Minibinder variants against a DUF413 domain-containing protein

The target was a DUF413 domain-containing protein from Alteromonadales.

Target sequence: MTLIHGFIAATQFYDDVNFPRGFRKSGDFNIAEAELLTQLGKRLLMLEKAICSPENDVEIQFVNMCESQLEGQTKVELLWKKYIKITRHKSFHCLNGSIFTQAAAR

Starting minibinder sequence: SPYFERLLRVLSRGVSPEVEARIRRMLGILMRPARTEEKYVRRAKRIRAMVRQYGLSREQLREAVEIVAEVMRERGLNPSEAREVLQ

All structures and binding changes described here came from a computational model that predicted each interface and assessed it; none was measured.

The first design, A49F in binder helix 3, was a predicted loss against the starting sequence, which remained the baseline. Ala49 had rested against target Ser53, whereas the phenylalanine variant could not be placed on the target with confidence. The ring probably needed more room than this target loop allowed.

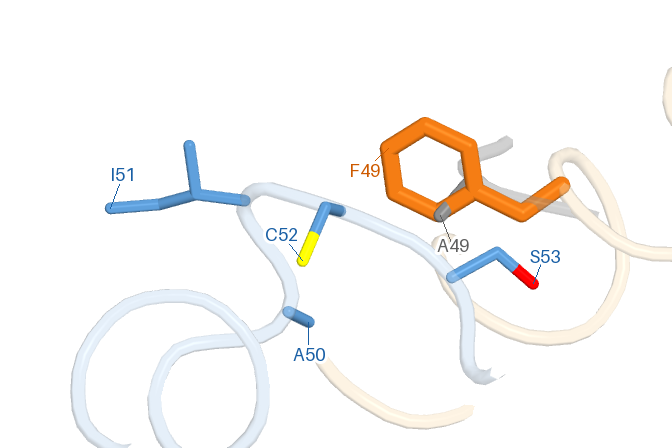
A49F beside target Ala50, Ile51, Cys52 and Ser53, with the old side chain in gray, the new one in orange and target residues in blue. The close-ups each come from a single predicted structure, whose polar contacts are dashed; the description keeps to bonds found in a majority of the models.

R46W, also in helix 3, was computed to be unfavorable. Arg46 had hydrogen-bonded to the backbone of target Leu47 and Glu48, lain against Ala50, Val63 and Glu67, and formed a salt bridge with Glu67. Tryptophan spread over more of the target, reaching Ser53 and Pro54, and hydrogen-bonded to Glu67. The wider packing apparently did not make up for the lost backbone bonds and salt bridge.

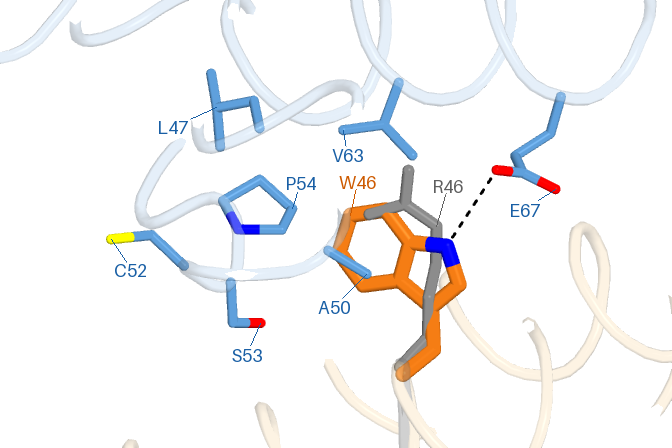
R46W among target Leu47, Ala50, Ser53, Pro54, Val63 and Glu67.

R46Y gave a predicted gain and became the baseline. Tyrosine kept the hydrogen bond to the target's Leu47 backbone and the packing against Ala50 and Val63, although the salt bridge disappeared and binder Met26 lost contact with target Ile60. A ring tipped with a hydroxyl may suit this site because it can cover nonpolar side chains while still reaching the backbone.

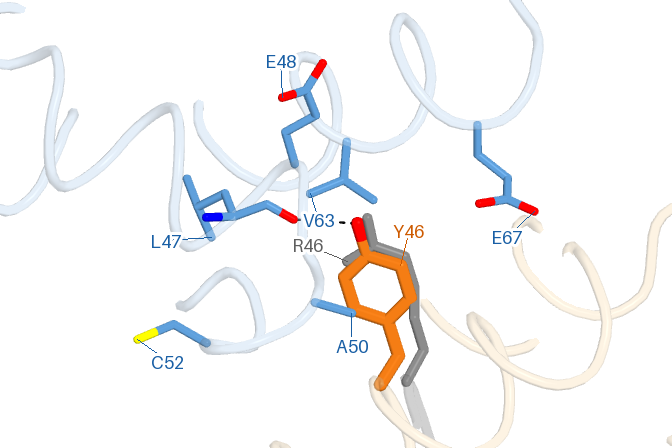
R46Y with target Leu47, Glu48, Ala50, Val63 and Glu67.

A49F, repeated on the Tyr46 baseline, produced a large predicted loss. Alanine had fitted against target Cys52 and Ser53, and phenylalanine again left the binding mode uncertain. Seeing this with either arginine or tyrosine at binder position 46 suggested that the difficulty lay in the space around position 49 itself.

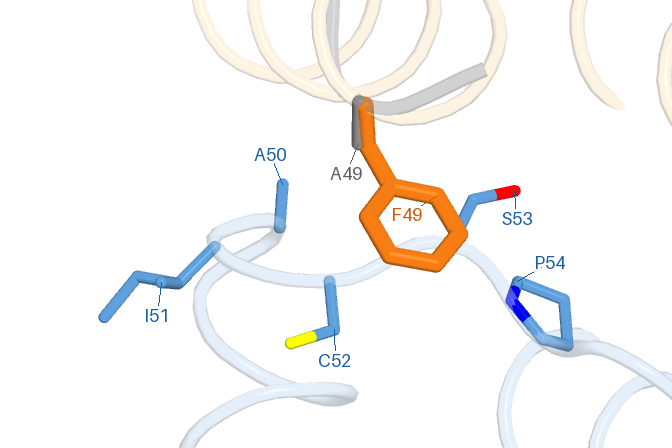
The A49F variant laid onto the earlier design's pose, beside target Ala50 through Pro54.

R42N in helix 3 was predicted to be harmless but brought no advantage, so Arg42 stayed. The arginine had made a hydrogen bond to the backbone of target Glu48 and a salt bridge with Glu67, while the shorter asparagine only grazed Ala50 and Glu67. The contacts did not explain why giving up those bonds cost so little.

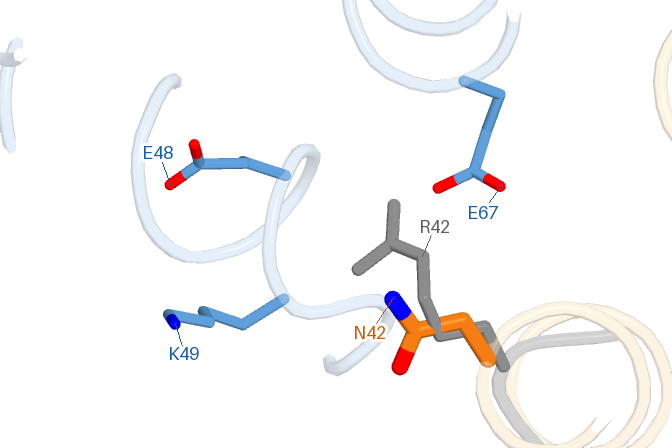
R42N near target Glu48, Lys49 and Glu67.

Y46E was computed to be strongly unfavorable. Tyrosine had bonded to the backbone of target Leu47 and covered Ala50 and Val63, but no reliable complex emerged with glutamate. A carboxylate cannot donate a hydrogen bond to a backbone carbonyl, and it may also have been repelled by target Glu67.

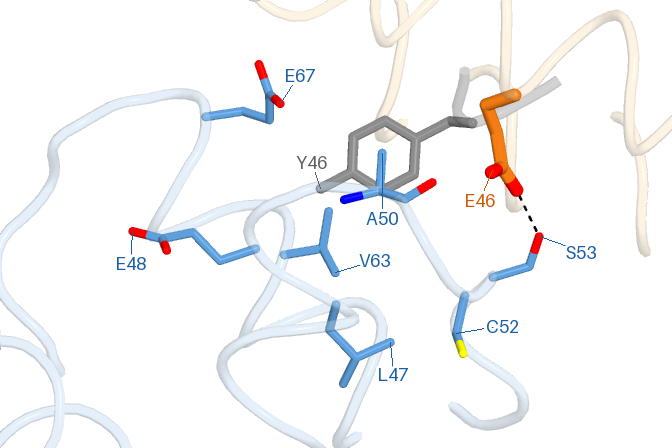
Y46E surrounded by target Leu47, Glu48, Ala50, Val63 and Glu67.

With Y46N, the result was a large predicted loss. The binder could not be confidently positioned once tyrosine's contacts with target Leu47, Ala50 and Val63 were removed. Asparagine is neutral, so charge alone could not account for the losses at this position. It was probably too short to span the nonpolar patch and meet the backbone.

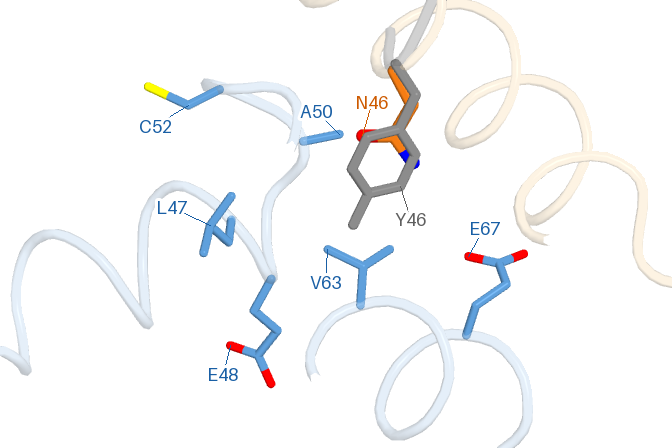
The Y46N variant laid onto the earlier design's pose, with target Leu47, Glu48, Ala50, Val63 and Glu67.

Q53V, farther along helix 3, was predicted to be very harmful. The binder's Gln53 had lain along target Ser53 and Glu55, and the valine variant had no dependable placement. This polar stretch of loop plausibly suits a long, flexible amide better than a short, branched hydrocarbon. Valine is also less favorable within a helix.

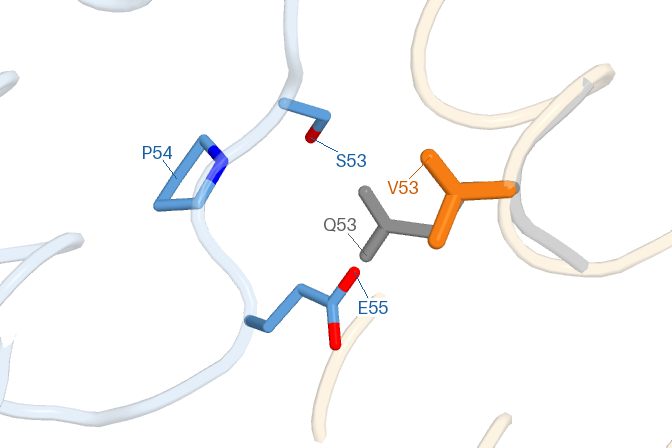
The Q53V variant laid onto the earlier design's pose, next to target Ser53, Pro54 and Glu55.

Y3P left predicted binding about the same and was not kept. Neither tyrosine nor proline at this helix 1 position made persistent contact with the target. Proline usually disrupts helices, but it is often tolerated in their first turn, which may have applied here.

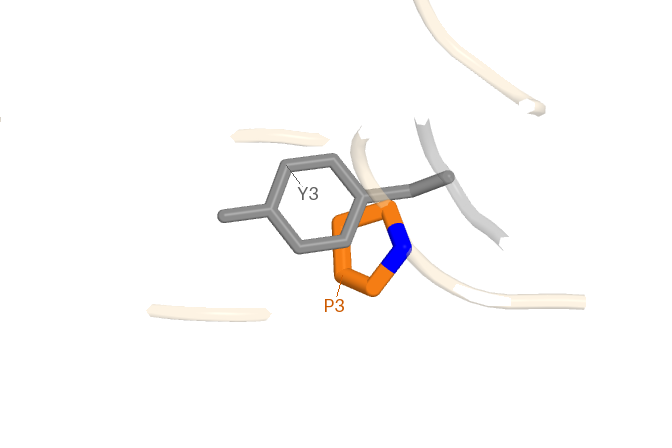
Y3P, with no target residue close enough to be drawn.

K45E in helix 3 was computed to be neutral, and the baseline kept Lys45. Both lysine and glutamate only brushed target Lys49 and Ala50. Binder Arg22 picked up a hydrogen bond to the backbone of target Glu55, without evident benefit. Tolerance of a full charge reversal suggested that charge mattered little at position 45.

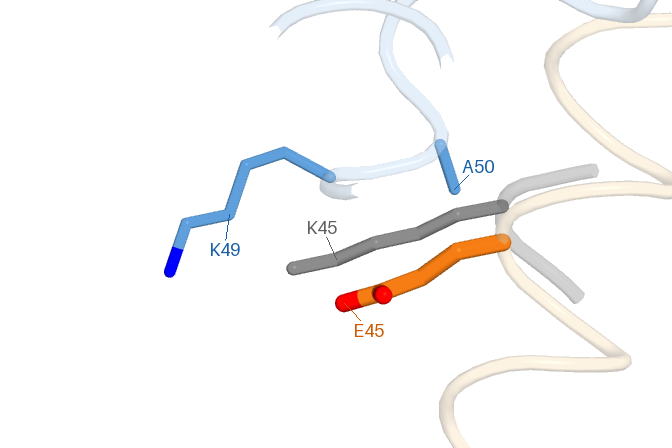
K45E beside target Lys49 and Ala50.

A49W brought a large predicted loss. Alanine's close fit against target Cys52 and Ser53 gave way to a complex that could not be modelled with confidence. Together with the phenylalanine results, this implied that helix 3 ran too near the target loop to admit an aromatic side chain here.

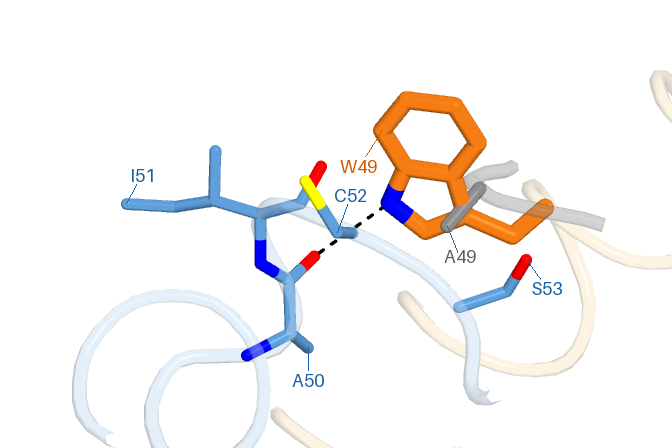
A49W facing target Ala50, Ile51, Cys52 and Ser53.

K45M was predicted to be helpful and joined Tyr46 in the baseline. Where lysine had scarcely reached the target, methionine settled against Ala50, and binder Met26 regained its contact with target Ile60. Since the two charged residues had performed alike, the benefit probably came from offering a flexible, nonpolar side chain to the alanine's methyl group.

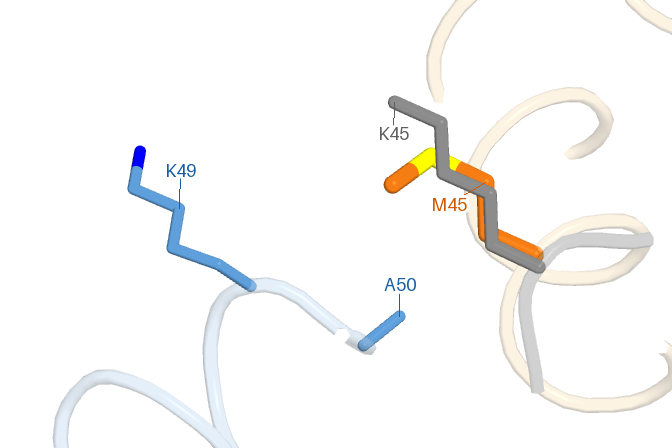
K45M alongside target Lys49 and Ala50.

On that baseline, M50Q in helix 3 was computed to be unfavorable. Methionine and glutamine each made only glancing contact with target Ser53, and the differences appeared elsewhere. Binder Met26 parted from target Ile60, and Tyr46 lost a hydrogen bond to the target's Glu48 backbone that it had made in the baseline. Met50 may have helped to hold neighboring interface residues in position.

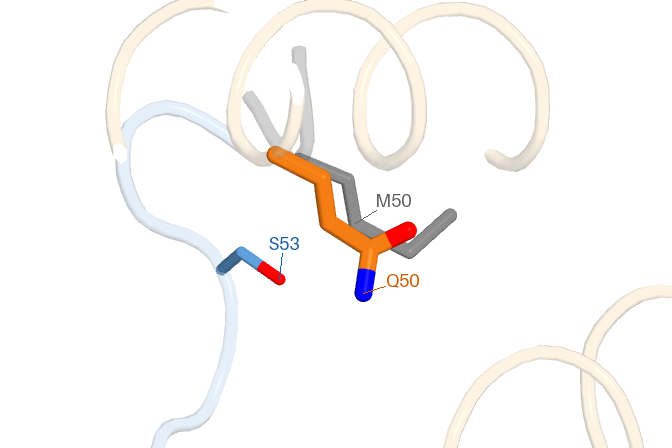
M50Q near target Ser53.

R42K yielded a predicted gain and was carried forward with Met45 and Tyr46. Lysine preserved arginine's hydrogen bond to the backbone of target Glu48 and its salt bridge with Glu67, and added packing against target Lys49 and Glu67. Binder Gln53 also gained a hydrogen bond to target Ser53. Given that asparagine had matched arginine, the gain seemed to reflect a closer fit of the slimmer lysine more than positive charge as such.

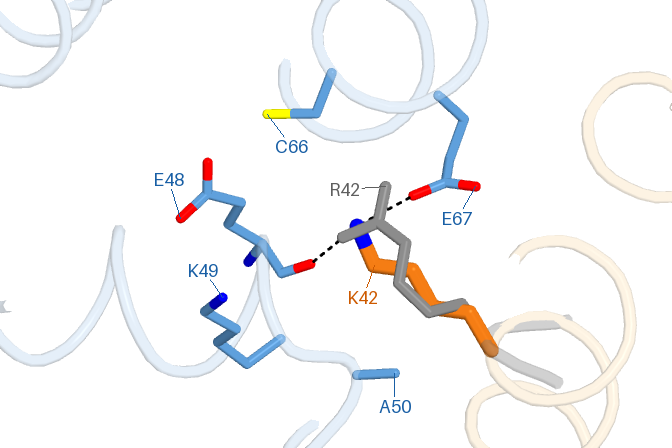
R42K among target Glu48, Lys49, Ala50, Cys66 and Glu67.

I29H in helix 2 was predicted to be harmful. Ile29 had leaned on target Asn64 and Glu67, whereas histidine met Ile60 and hydrogen-bonded to Asn64. The surrounding contacts shifted too. Binder Arg22 formed a salt bridge with target Glu55, Tyr46 reached target Pro54, and Gln53 bonded to the target's Ser53 backbone. Meanwhile, binder Arg25 came away from target Ile60, and Tyr46 lost both its bond to the target's Glu48 backbone and its packing against Glu67. The new contacts were apparently worth less than those they displaced.

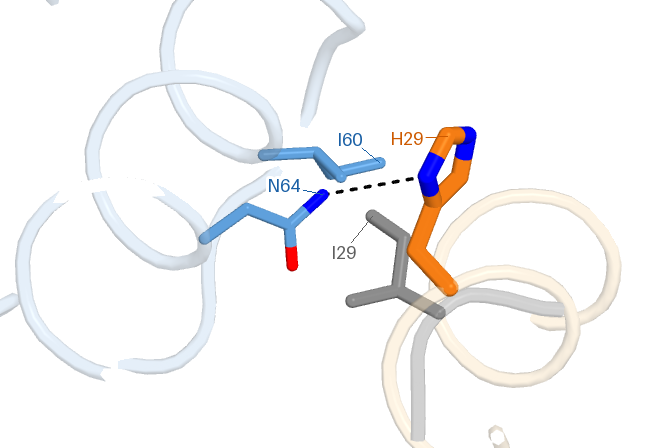
I29H with target Ile60 and Asn64, the old binder laid onto the new pose.

Y46H resulted in a predicted loss. Histidine stayed against target Ala50 and Glu67 and hydrogen-bonded to Glu67, but lacked tyrosine's contact with Val63 and its bonds to the Leu47 and Glu48 backbone. Binder Met45 also lost its packing against target Ala50, and Gln53 its bond to target Ser53. As with tryptophan, a ring bonded to Glu67 seemed a poor substitute for a side chain bonded to the backbone.

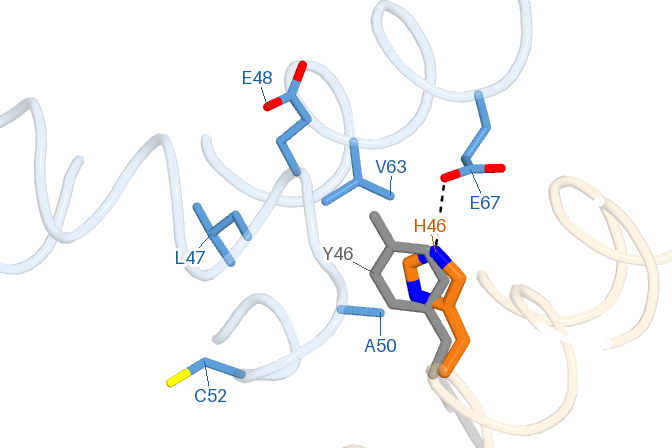
Y46H amid target Leu47, Glu48, Ala50, Val63 and Glu67.

M50Q, now with Lys42 present, was again computed to be unfavorable. Either side chain merely skimmed target Ser53, and this time the contact lost was the hydrogen bond from binder Gln53 to that serine. The repeat supported an indirect role for Met50, although its own contacts did not reveal the cause.

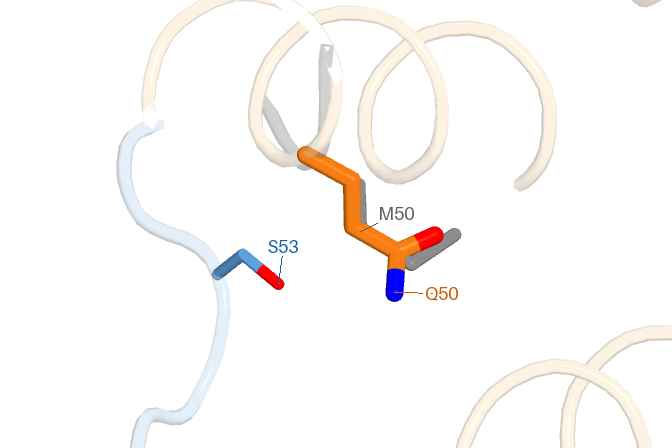
M50Q shown with target Ser53.

I29T was a predicted loss. Threonine retained isoleucine's contact with target Asn64 but not with Glu67, and binder Gln53 lost its hydrogen bond to target Ser53. Threonine branches like isoleucine but is smaller and more polar, so it probably covered this face of the target helix less well.

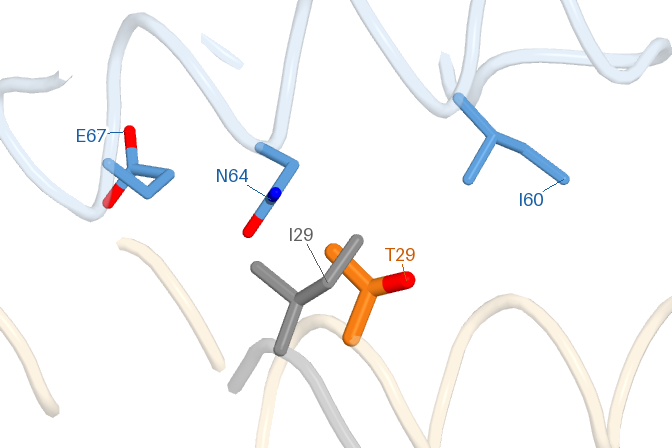
I29T beside target Ile60, Asn64 and Glu67.

The best design overall was R42K/K45M/R46Y, which showed a large predicted gain over the start and had a confidently modelled interface.

Final minibinder sequence: SPYFERLLRVLSRGVSPEVEARIRRMLGILMRPARTEEKYVKRAMYIRAMVRQYGLSREQLREAVEIVAEVMRERGLNPSEAREVLQ

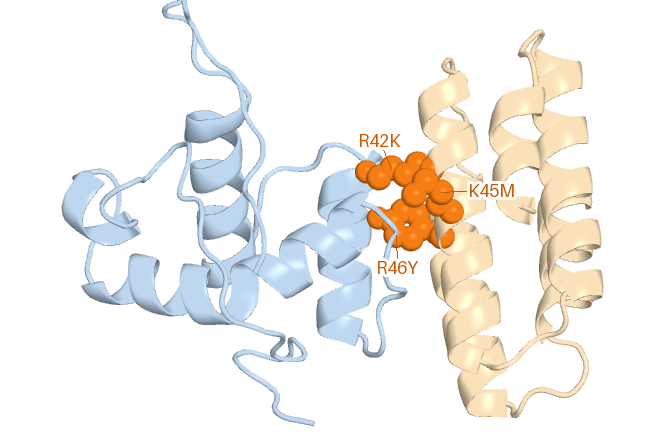
The whole final complex, with the target in pale blue, the binder in pale orange and the side chains of R42K/K45M/R46Y as orange spheres.

The predictions favored a binder that met this target with helices 2 and 3. On helix 3, position 46 did best with tyrosine, which combined packing against target Ala50, Val63 and Glu67 with hydrogen bonds to the Leu47 and Glu48 backbone. Around it, the preferred residues were lysine at 42 to fit between target Glu48 and Glu67, nonpolar methionine at 45 against target Ala50, small alanine at 49 against target Cys52 and Ser53, and polar glutamine at 53 along target Ser53 and Glu55. Methionine was preferred at binder position 50 despite little direct contact.

On helix 2, the predictions favored nonpolar isoleucine at 29, lying across target Asn64 and Glu67. Binder Arg25 paired with target Asp57, Met26 covered target Pro54, Ile60 and Val63, and the loop residue Arg32 bonded to target Asn64 and Ser68, although these positions were never varied. The choices computed to be unfavorable in the binder were bulky rings at 49, valine at 53, glutamine at 50, histidine or threonine at 29, and, at 46, either short polar or acidic side chains or rings that missed the hydrogen bonds to the target backbone.